Reshaping a nanobody against alanine--tRNA ligase

The nanobody covers a patch of alanine--tRNA ligase from an Acidobacteriota bacterium where a strand runs through a loop into a helix, presenting a mix of hydrophobic side chains, charged groups and exposed backbone. All structures and binding effects described here are computed, not measured.

The target sequence: MDINGIKLIARRVDDISGGDLRNLADELRSKIRSGVVVIGSATDGKVTLLTAVTKDLVDRIPANSLIQKLAPIVGGKGGGKADLAQAGGKDPEKLAEALERAPEALRELLEVAAGRS

The starting nanobody: QVQLVETGGGLVQAGGSLRLSCAASGNSVSFTSWGWYRQAPGKQRELVAAIYGRDFTLYADSVQGRFTISRDNAKNAVYLQMNSLTPEDTAVYFCNANRRKPGDPDGYEEYWGQGTQVTVSS

Computed backbone of the complex, before any changes:
């Protein structure tokens, strides 16, 4: 997916651990070279949501800012660094909605970044 | 006790095919992810292909379209079909599998095979 010239991967991968989700995010960032990764997993009535951003984009699209826009959708709070952030949530039925909102959340961050420069 | 055993490696001419298999020994273990990694002499280990969860697959760019990962849950096994092999595919190939720790959404147990040599001659 391409959002204003920026690659976005927004994918659901149920029933994996948070550690596996981080491994997948690392591999996806390596594969796309430049872009944004939003992935989530629903397991045992809970959800883990993870955002990751390649180094060239972290100043424009901080991963921790992106997780803050998406985590409330799954009933959670998130945090992390500019390159990788994670949230736990209690509403796994909302994971699809959170992933569907990722393009809009990315556009909002890009508008903020454009206004700052 | 879970052990991963790779089979199917060997010597093949360029343009040929091999199918790697990796089976888990041990009772009633359900893995949430499977992977094939490879390491050539003097290089770091790299991901070749992986399955995460039910059906999310990922391939290294260098093998996309030539290799296919698949699994058989009934046999607790993962496979790598390798077509159109080139000498650059020569490496030791390792099977990896992970399972979720019960009751810990962040925890997992990581398992690795001993590796199988694949040699592609020109």
């Amino acid at each position: 997916m391409d959002i204003n010239g920026i690659k976005l991967i927004a994918r659901r991968v149920d029933d994996i651990s948070g550690g596996d989700l981080r491994n997948l995010a690392d591999e996806l960032r390596s594969k796309i070279r430049s872009g944004v990764v939003v992935i989530g997993s629903a397991t045992d009535g809970k959800v883990t949501l993870l955002t990751a951003v390649t180094k060239d984009l972290v100043d424009r699209i901080p991963a921790n800012s992106l997780i803050q826009k998406l985590a409330p959708i799954v009933g959670g709070k998130g945090g992390g660094k500019a390159d990788l952030a994670q949230a736990g949530g209690k509403d796994p039925e909302k994971l699809a909605e959170a992933l569907e909102r990722a393009p809009e959340a990315l556009r909002e961050l890009l508008e903020v970044a454009a206004g700052r420069s | 006790q879970v052990q991963l055993v790779e089979t199917g490696g060997g010597l093949v001419q360029a343009g040929g095919s091999l199918r790697l298999s990796c089976a888990a020994s041990g009772n009633s273990v359900s893995f949430t992810s499977w992977g094939w990694y490879r390491q050539a002499p003097g290089k770091q280990r790299e991901l070749v292909a992986a399955i995460y969860g039910r059906d999310f697959t990922l391939y290294a760019d260098s093998v996309q379209g030539r290799f296919t990962i698949s699994r058989d849950n009934a046999k607790n096994a993962v496979y790598l079909q390798m077509n159109s092999l080139t000498p650059e595919d020569t490496a030791v190939y390792f099977c990896n599998a992970n399972r979720r720790k019960p009751g810990d959404p962040d925890g997992y147990e990581e398992y690795w095979g001993q590796g199988t040599q694949v040699t592609v001659s020109s």

The binder meets this surface with its three variable loops, CDR1, CDR2 and CDR3, and part of its framework. Every replacement is in the binder, and each variant is built from and compared with the current lead, initially the starting nanobody.

What does Y108I do in CDR3? It is predicted to bind better and becomes the current lead. Isoleucine rests against target Gly19, as tyrosine does. Elsewhere, binder Tyr52 gains contact with target Asp20, while binder Asn98 loses its hydrogen bond to that residue. An aliphatic side chain may fit this end of the helix better than a broad ring.

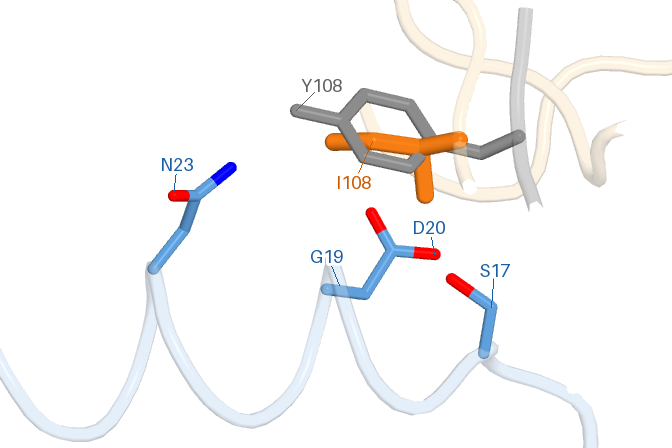
Y108I is shown near target Ser17, Gly19, Asp20 and Asn23, with the old side chain gray, the new one orange and target residues blue. In every panel, a dashed line is a polar contact in that particular model; the text goes by what most predictions agree on, which may be fewer bonds.

How does F56L fare in CDR2? Predicted binding is far worse. Phenylalanine lies against target Arg11, Val13 and Leu24, whereas leucine no longer reaches Arg11. The flat ring probably spans the strand and helix in a way that leucine, though also hydrophobic, cannot.

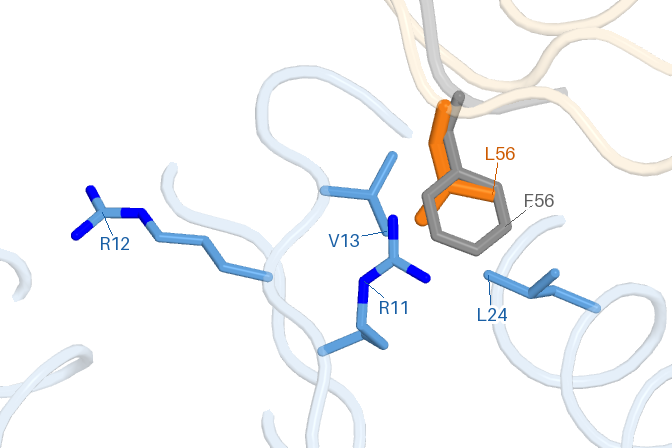
F56L is shown with target Arg11, Val13 and Leu24.

What happens when F56M joins R100E and D106Q in CDR3? The set is predicted to be deleterious. Methionine keeps the ring's partners and adds target Leu28, and Glu100 still touches target Ser17. Gln106 bonds to target Arg22 but lacks the aspartate's hydrogen bonds to target Gly19 and Gln86. Those losses or the charge reversal at binder position 100 could be responsible.

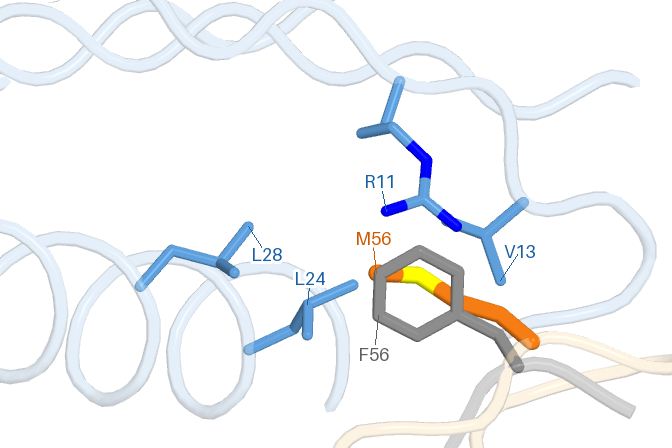
F56M is shown with target Arg11, Val13, Leu24 and Leu28.

Does D106N make a difference? It is predicted to be neutral, and the current lead stays. Asparagine preserves the hydrogen bonds to target Gly19 and Gln86, though not the one to Arg22, which suggests that the negative charge is dispensable here.

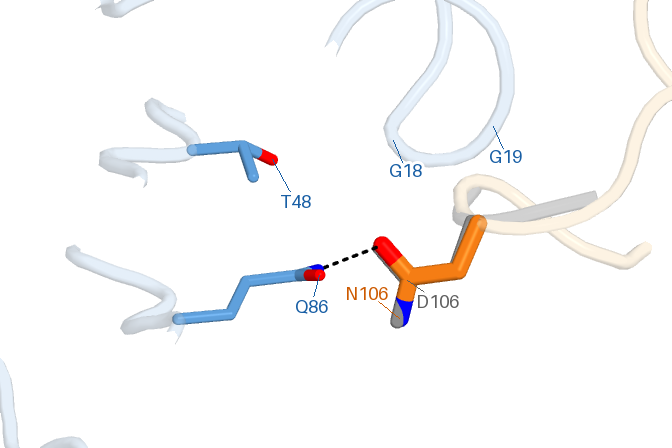
D106N appears beside target Gly18, Gly19 and Gln86.

What comes of G53M, F56W and L58Q together in CDR2? Predicted binding is about the same, so none is kept. Met53 meets target Asp20, Asn23 and Leu24, where glycine only skims a neighboring patch. Trp56 trades target Arg11 for Ile16, and Gln58 gives up leucine's close fit against target Glu27, Leu28 and Lys31. The whole binder sits differently, so this says little about each replacement in the original orientation.

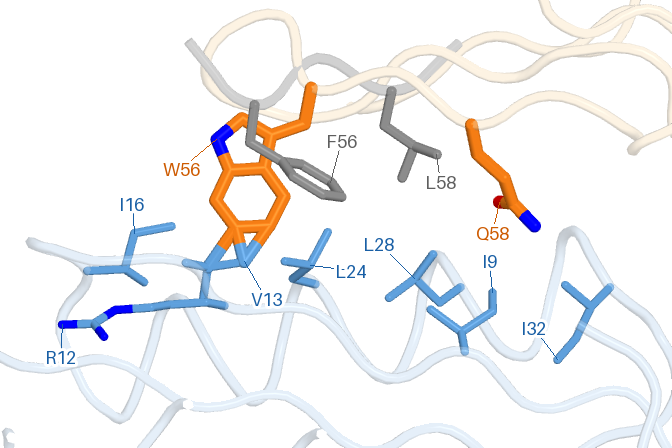
F56W and L58Q appear among target Ile9, Val13, Ile16, Leu24 and Leu28.

What is the effect of S33N in CDR1? This variant is predicted to bind far worse. Both serine and asparagine hydrogen-bond to target Asp20. Binder Tyr52 loses its contact with that aspartate, while binder Tyr37 gains a hydrogen bond to target Glu27. These small shifts do not explain so large a drop.

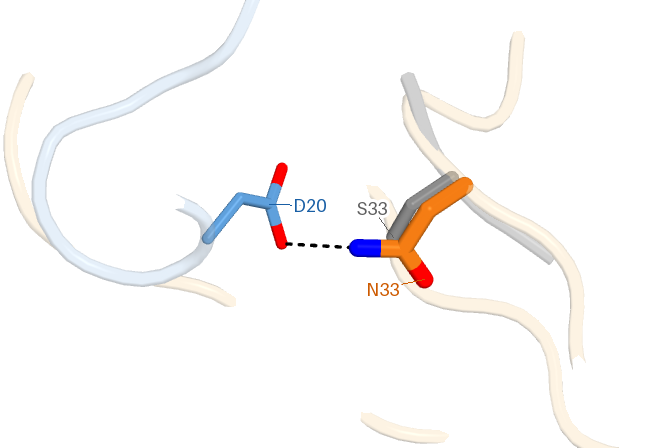
S33N is shown next to target Asp20.

How do S33Y, F56A and L58Y work together? They are predicted to be strongly deleterious. The binder cannot be placed reliably, so its new contacts are unknown. Removing the ring at binder position 56 while adding bulk at two other contact positions plausibly spoils the fit.

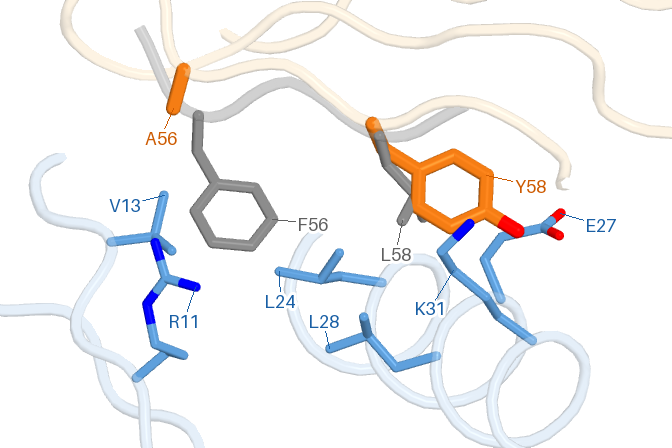
L58Y and F56A are overlaid on the earlier design's pose, near target Arg11, Val13, Leu24, Glu27, Leu28 and Lys31.

What follows from T32R in CDR1? Binding is predicted to be worse. Threonine touches target Ile16 and hydrogen-bonds to Asp20, and arginine exchanges these for a bond to the backbone of target Asp15. Binder Pro105 also loses its backbone bond to target Gly18, so the long side chain may disturb how neighboring loops settle.

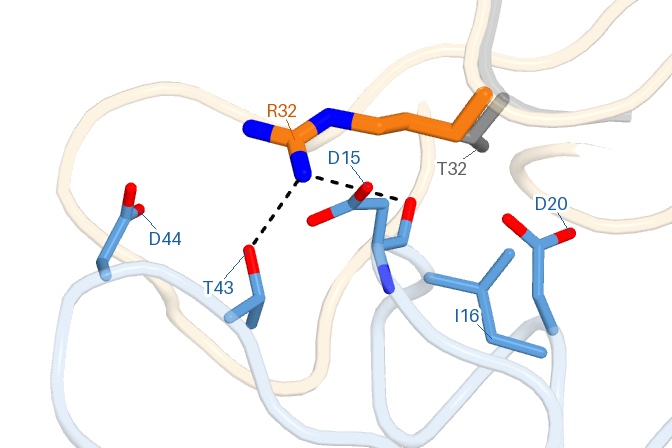
T32R is shown with target Asp15, Ile16 and Asp20.

How does I108M compare with the current lead? The prediction is essentially unchanged, and isoleucine stays. Methionine keeps the contact with target Gly19 and extends to Asp20. Either nonpolar side chain seems adequate, and the added contact brings no evident benefit.

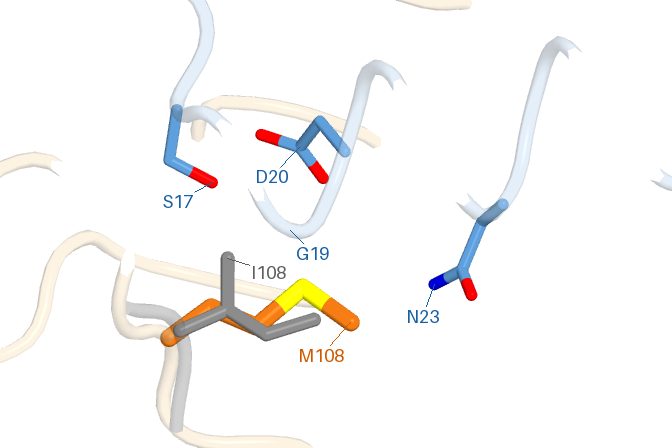
I108M appears near target Ser17, Gly19, Asp20 and Asn23.

What do S28K, T32S and S33T do to CDR1? Together they are predicted to be beneficial, and all three join Y108I in the current lead. Position 28 makes no lasting contact before or after, and Ser32 only grazes the target. Thr33 keeps serine's hydrogen bond to target Asp20 and also presses against it. Binder Asn98 regains its bond to that aspartate, and binder Arg100 reaches target Ile16 and the Asp15 backbone. A closer fit around the target loop may explain the gain, but no single replacement can be credited.

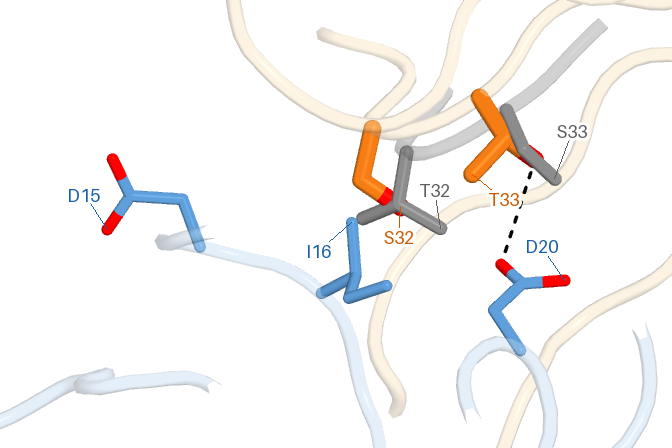
T32S and S33T are shown with target Asp15, Ile16 and Asp20.

Does V29I matter in CDR1? It is predicted to be neutral and is not retained. Neither side chain holds a contact with the target, so the extra carbon probably has little to act on.

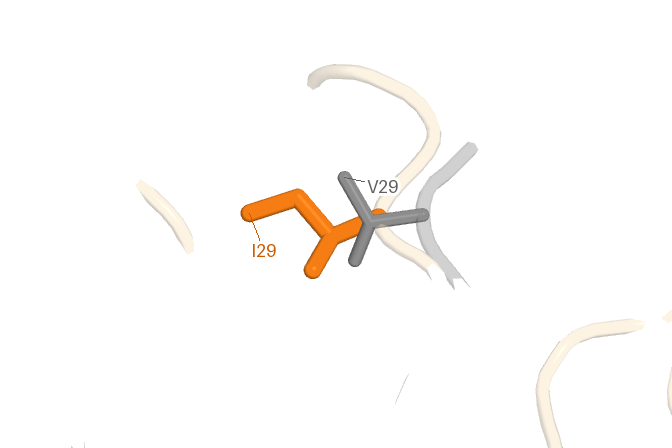
V29I is shown with no target residue close enough to draw.

What about R99A in CDR3? Predicted binding holds level, and the current lead is unchanged. Neither arginine nor alanine engages the target steadily. Neighboring binder Arg100 loses its bond to the backbone of target Asp15, apparently at little cost.

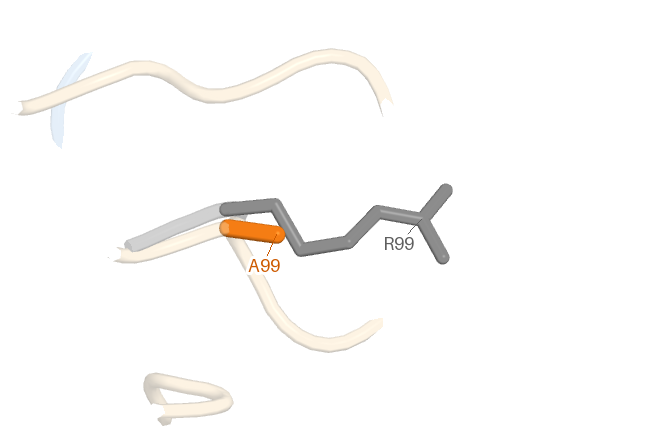
R99A appears without any target residue in drawing range.

Where do T33E, Y52H and F56T take the design? The variant is predicted to bind far worse. No dependable bound arrangement emerges. Glutamate might be repelled by target Asp20, and the smaller CDR2 residues might cover target Val13, Ile16 and Leu24 poorly, but both ideas rest only on the old contacts.

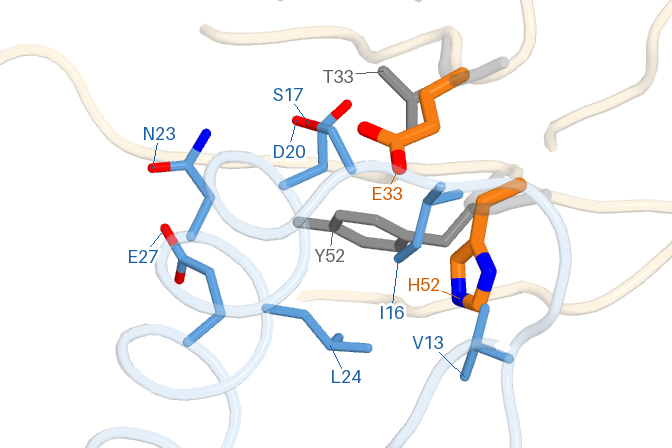
Y52H and T33E are overlaid on the earlier design's pose, near target Ile16, Asp20 and Leu24.

What does S30R change in CDR1? Its predicted effect is neutral, so serine remains. Neither residue has a stable partner on the target, which likely explains why the added charge counts for little.

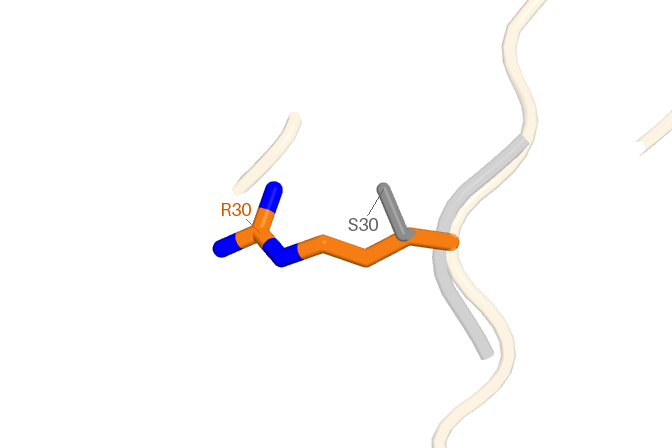
S30R is shown with no target residue near enough to include.

How does the binder respond to L58Y, R100Y and G107L? The combination is predicted to be strongly deleterious. Tyr58 keeps target Glu27 but loses Leu28 and Lys31. Tyr100 touches only target Ser17, giving up arginine's salt bridge to Asp44 and its contacts with Asp15, Ile16 and Thr43. Leu107 lacks glycine's backbone bond to target Ser17, and binder Asp106 loses its bond to target Gln86. Any of these losses could contribute.

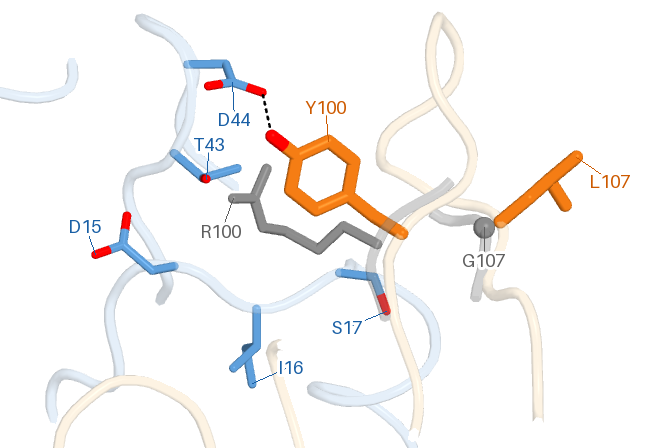
R100Y and G107L appear with target Asp15, Ile16, Ser17, Thr43 and Asp44.

What results from Y52I, R100N and I108T? Predicted binding is much worse. Ile52 retains target Ile16 and Leu24 and adds Val13. Asn100 hydrogen-bonds to the target loop's backbone but loses the salt bridge to Asp44, while Thr108 only brushes target Gly19 and Asp20, where isoleucine sits closely. Binder Gly107 also loses its bond to target Ser17, so a loosened CDR3 is a plausible cause.

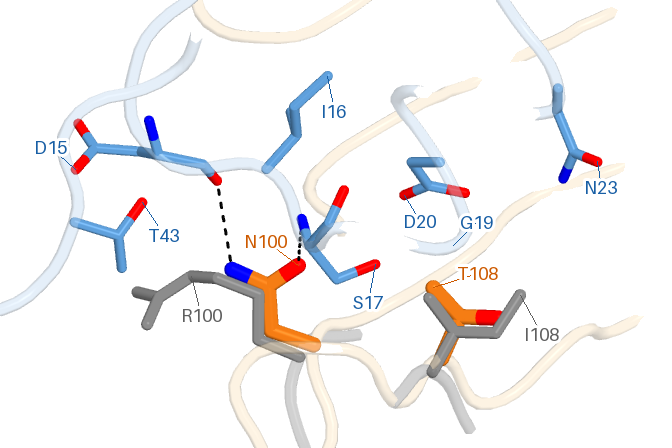
R100N and I108T are shown with target Asp15, Ile16, Ser17, Gly19 and Asp20.

How do T33K, F56E and P105I fare? They are predicted to be neutral overall and are not carried forward. Lys33 touches target Asp20 without threonine's hydrogen bond. Glu56 loses target Leu24 but keeps Val13 and forms a salt bridge with Arg11, and Ile105 preserves proline's backbone bond to target Gly18. Complementary charges may offset what is lost.

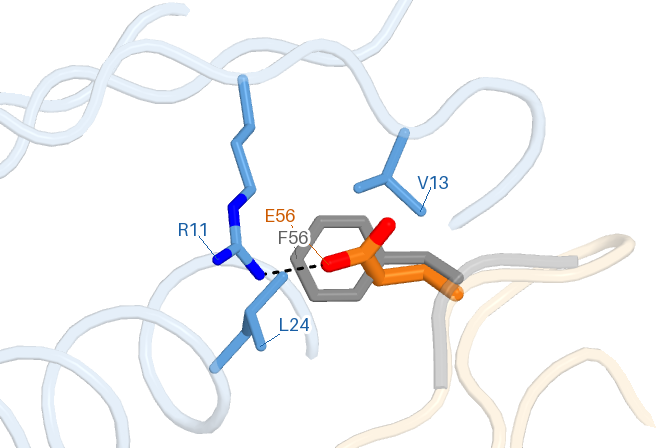
F56E is shown beside target Arg11, Val13 and Leu24.

The best design overall carries S28K, T32S, S33T and Y108I. It is predicted to bind far better than the starting nanobody, with a confidently modelled interface.

Its sequence: QVQLVETGGGLVQAGGSLRLSCAASGNKVSFSTWGWYRQAPGKQRELVAAIYGRDFTLYADSVQGRFTISRDNAKNAVYLQMNSLTPEDTAVYFCNANRRKPGDPDGIEEYWGQGTQVTVSS

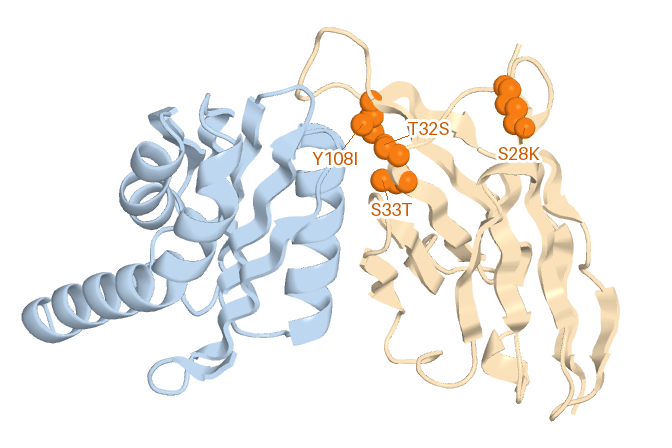
The final complex shows the target in pale blue and the binder in pale orange, with side chains that differ from the start as orange spheres.

The predictions favor a binder that covers the target's hydrophobic patch and makes polar contacts along the adjoining loop. In CDR2, Tyr52, Phe56 and Leu58 cover target Val13, Ile16, Leu24 and Leu28, with Phe56 also reaching Arg11. Binder Thr33, favored alongside Ser32 and Lys28, offers a hydroxyl to target Asp20. In CDR3, the favored arrangement has Arg100 paired with target Asp44, aspartate or asparagine at 106, isoleucine or methionine at 108, and backbone bonds from positions 105 to 107 to target Ser17 through Gly19.

The predictions argue against Leu56, Asn33 or Arg32 as lone replacements, and every tested combination that removes Arg100 fares worse. The replacements tried at binder positions 29, 30 and 99, which lack steady target contacts, offer no predicted gain.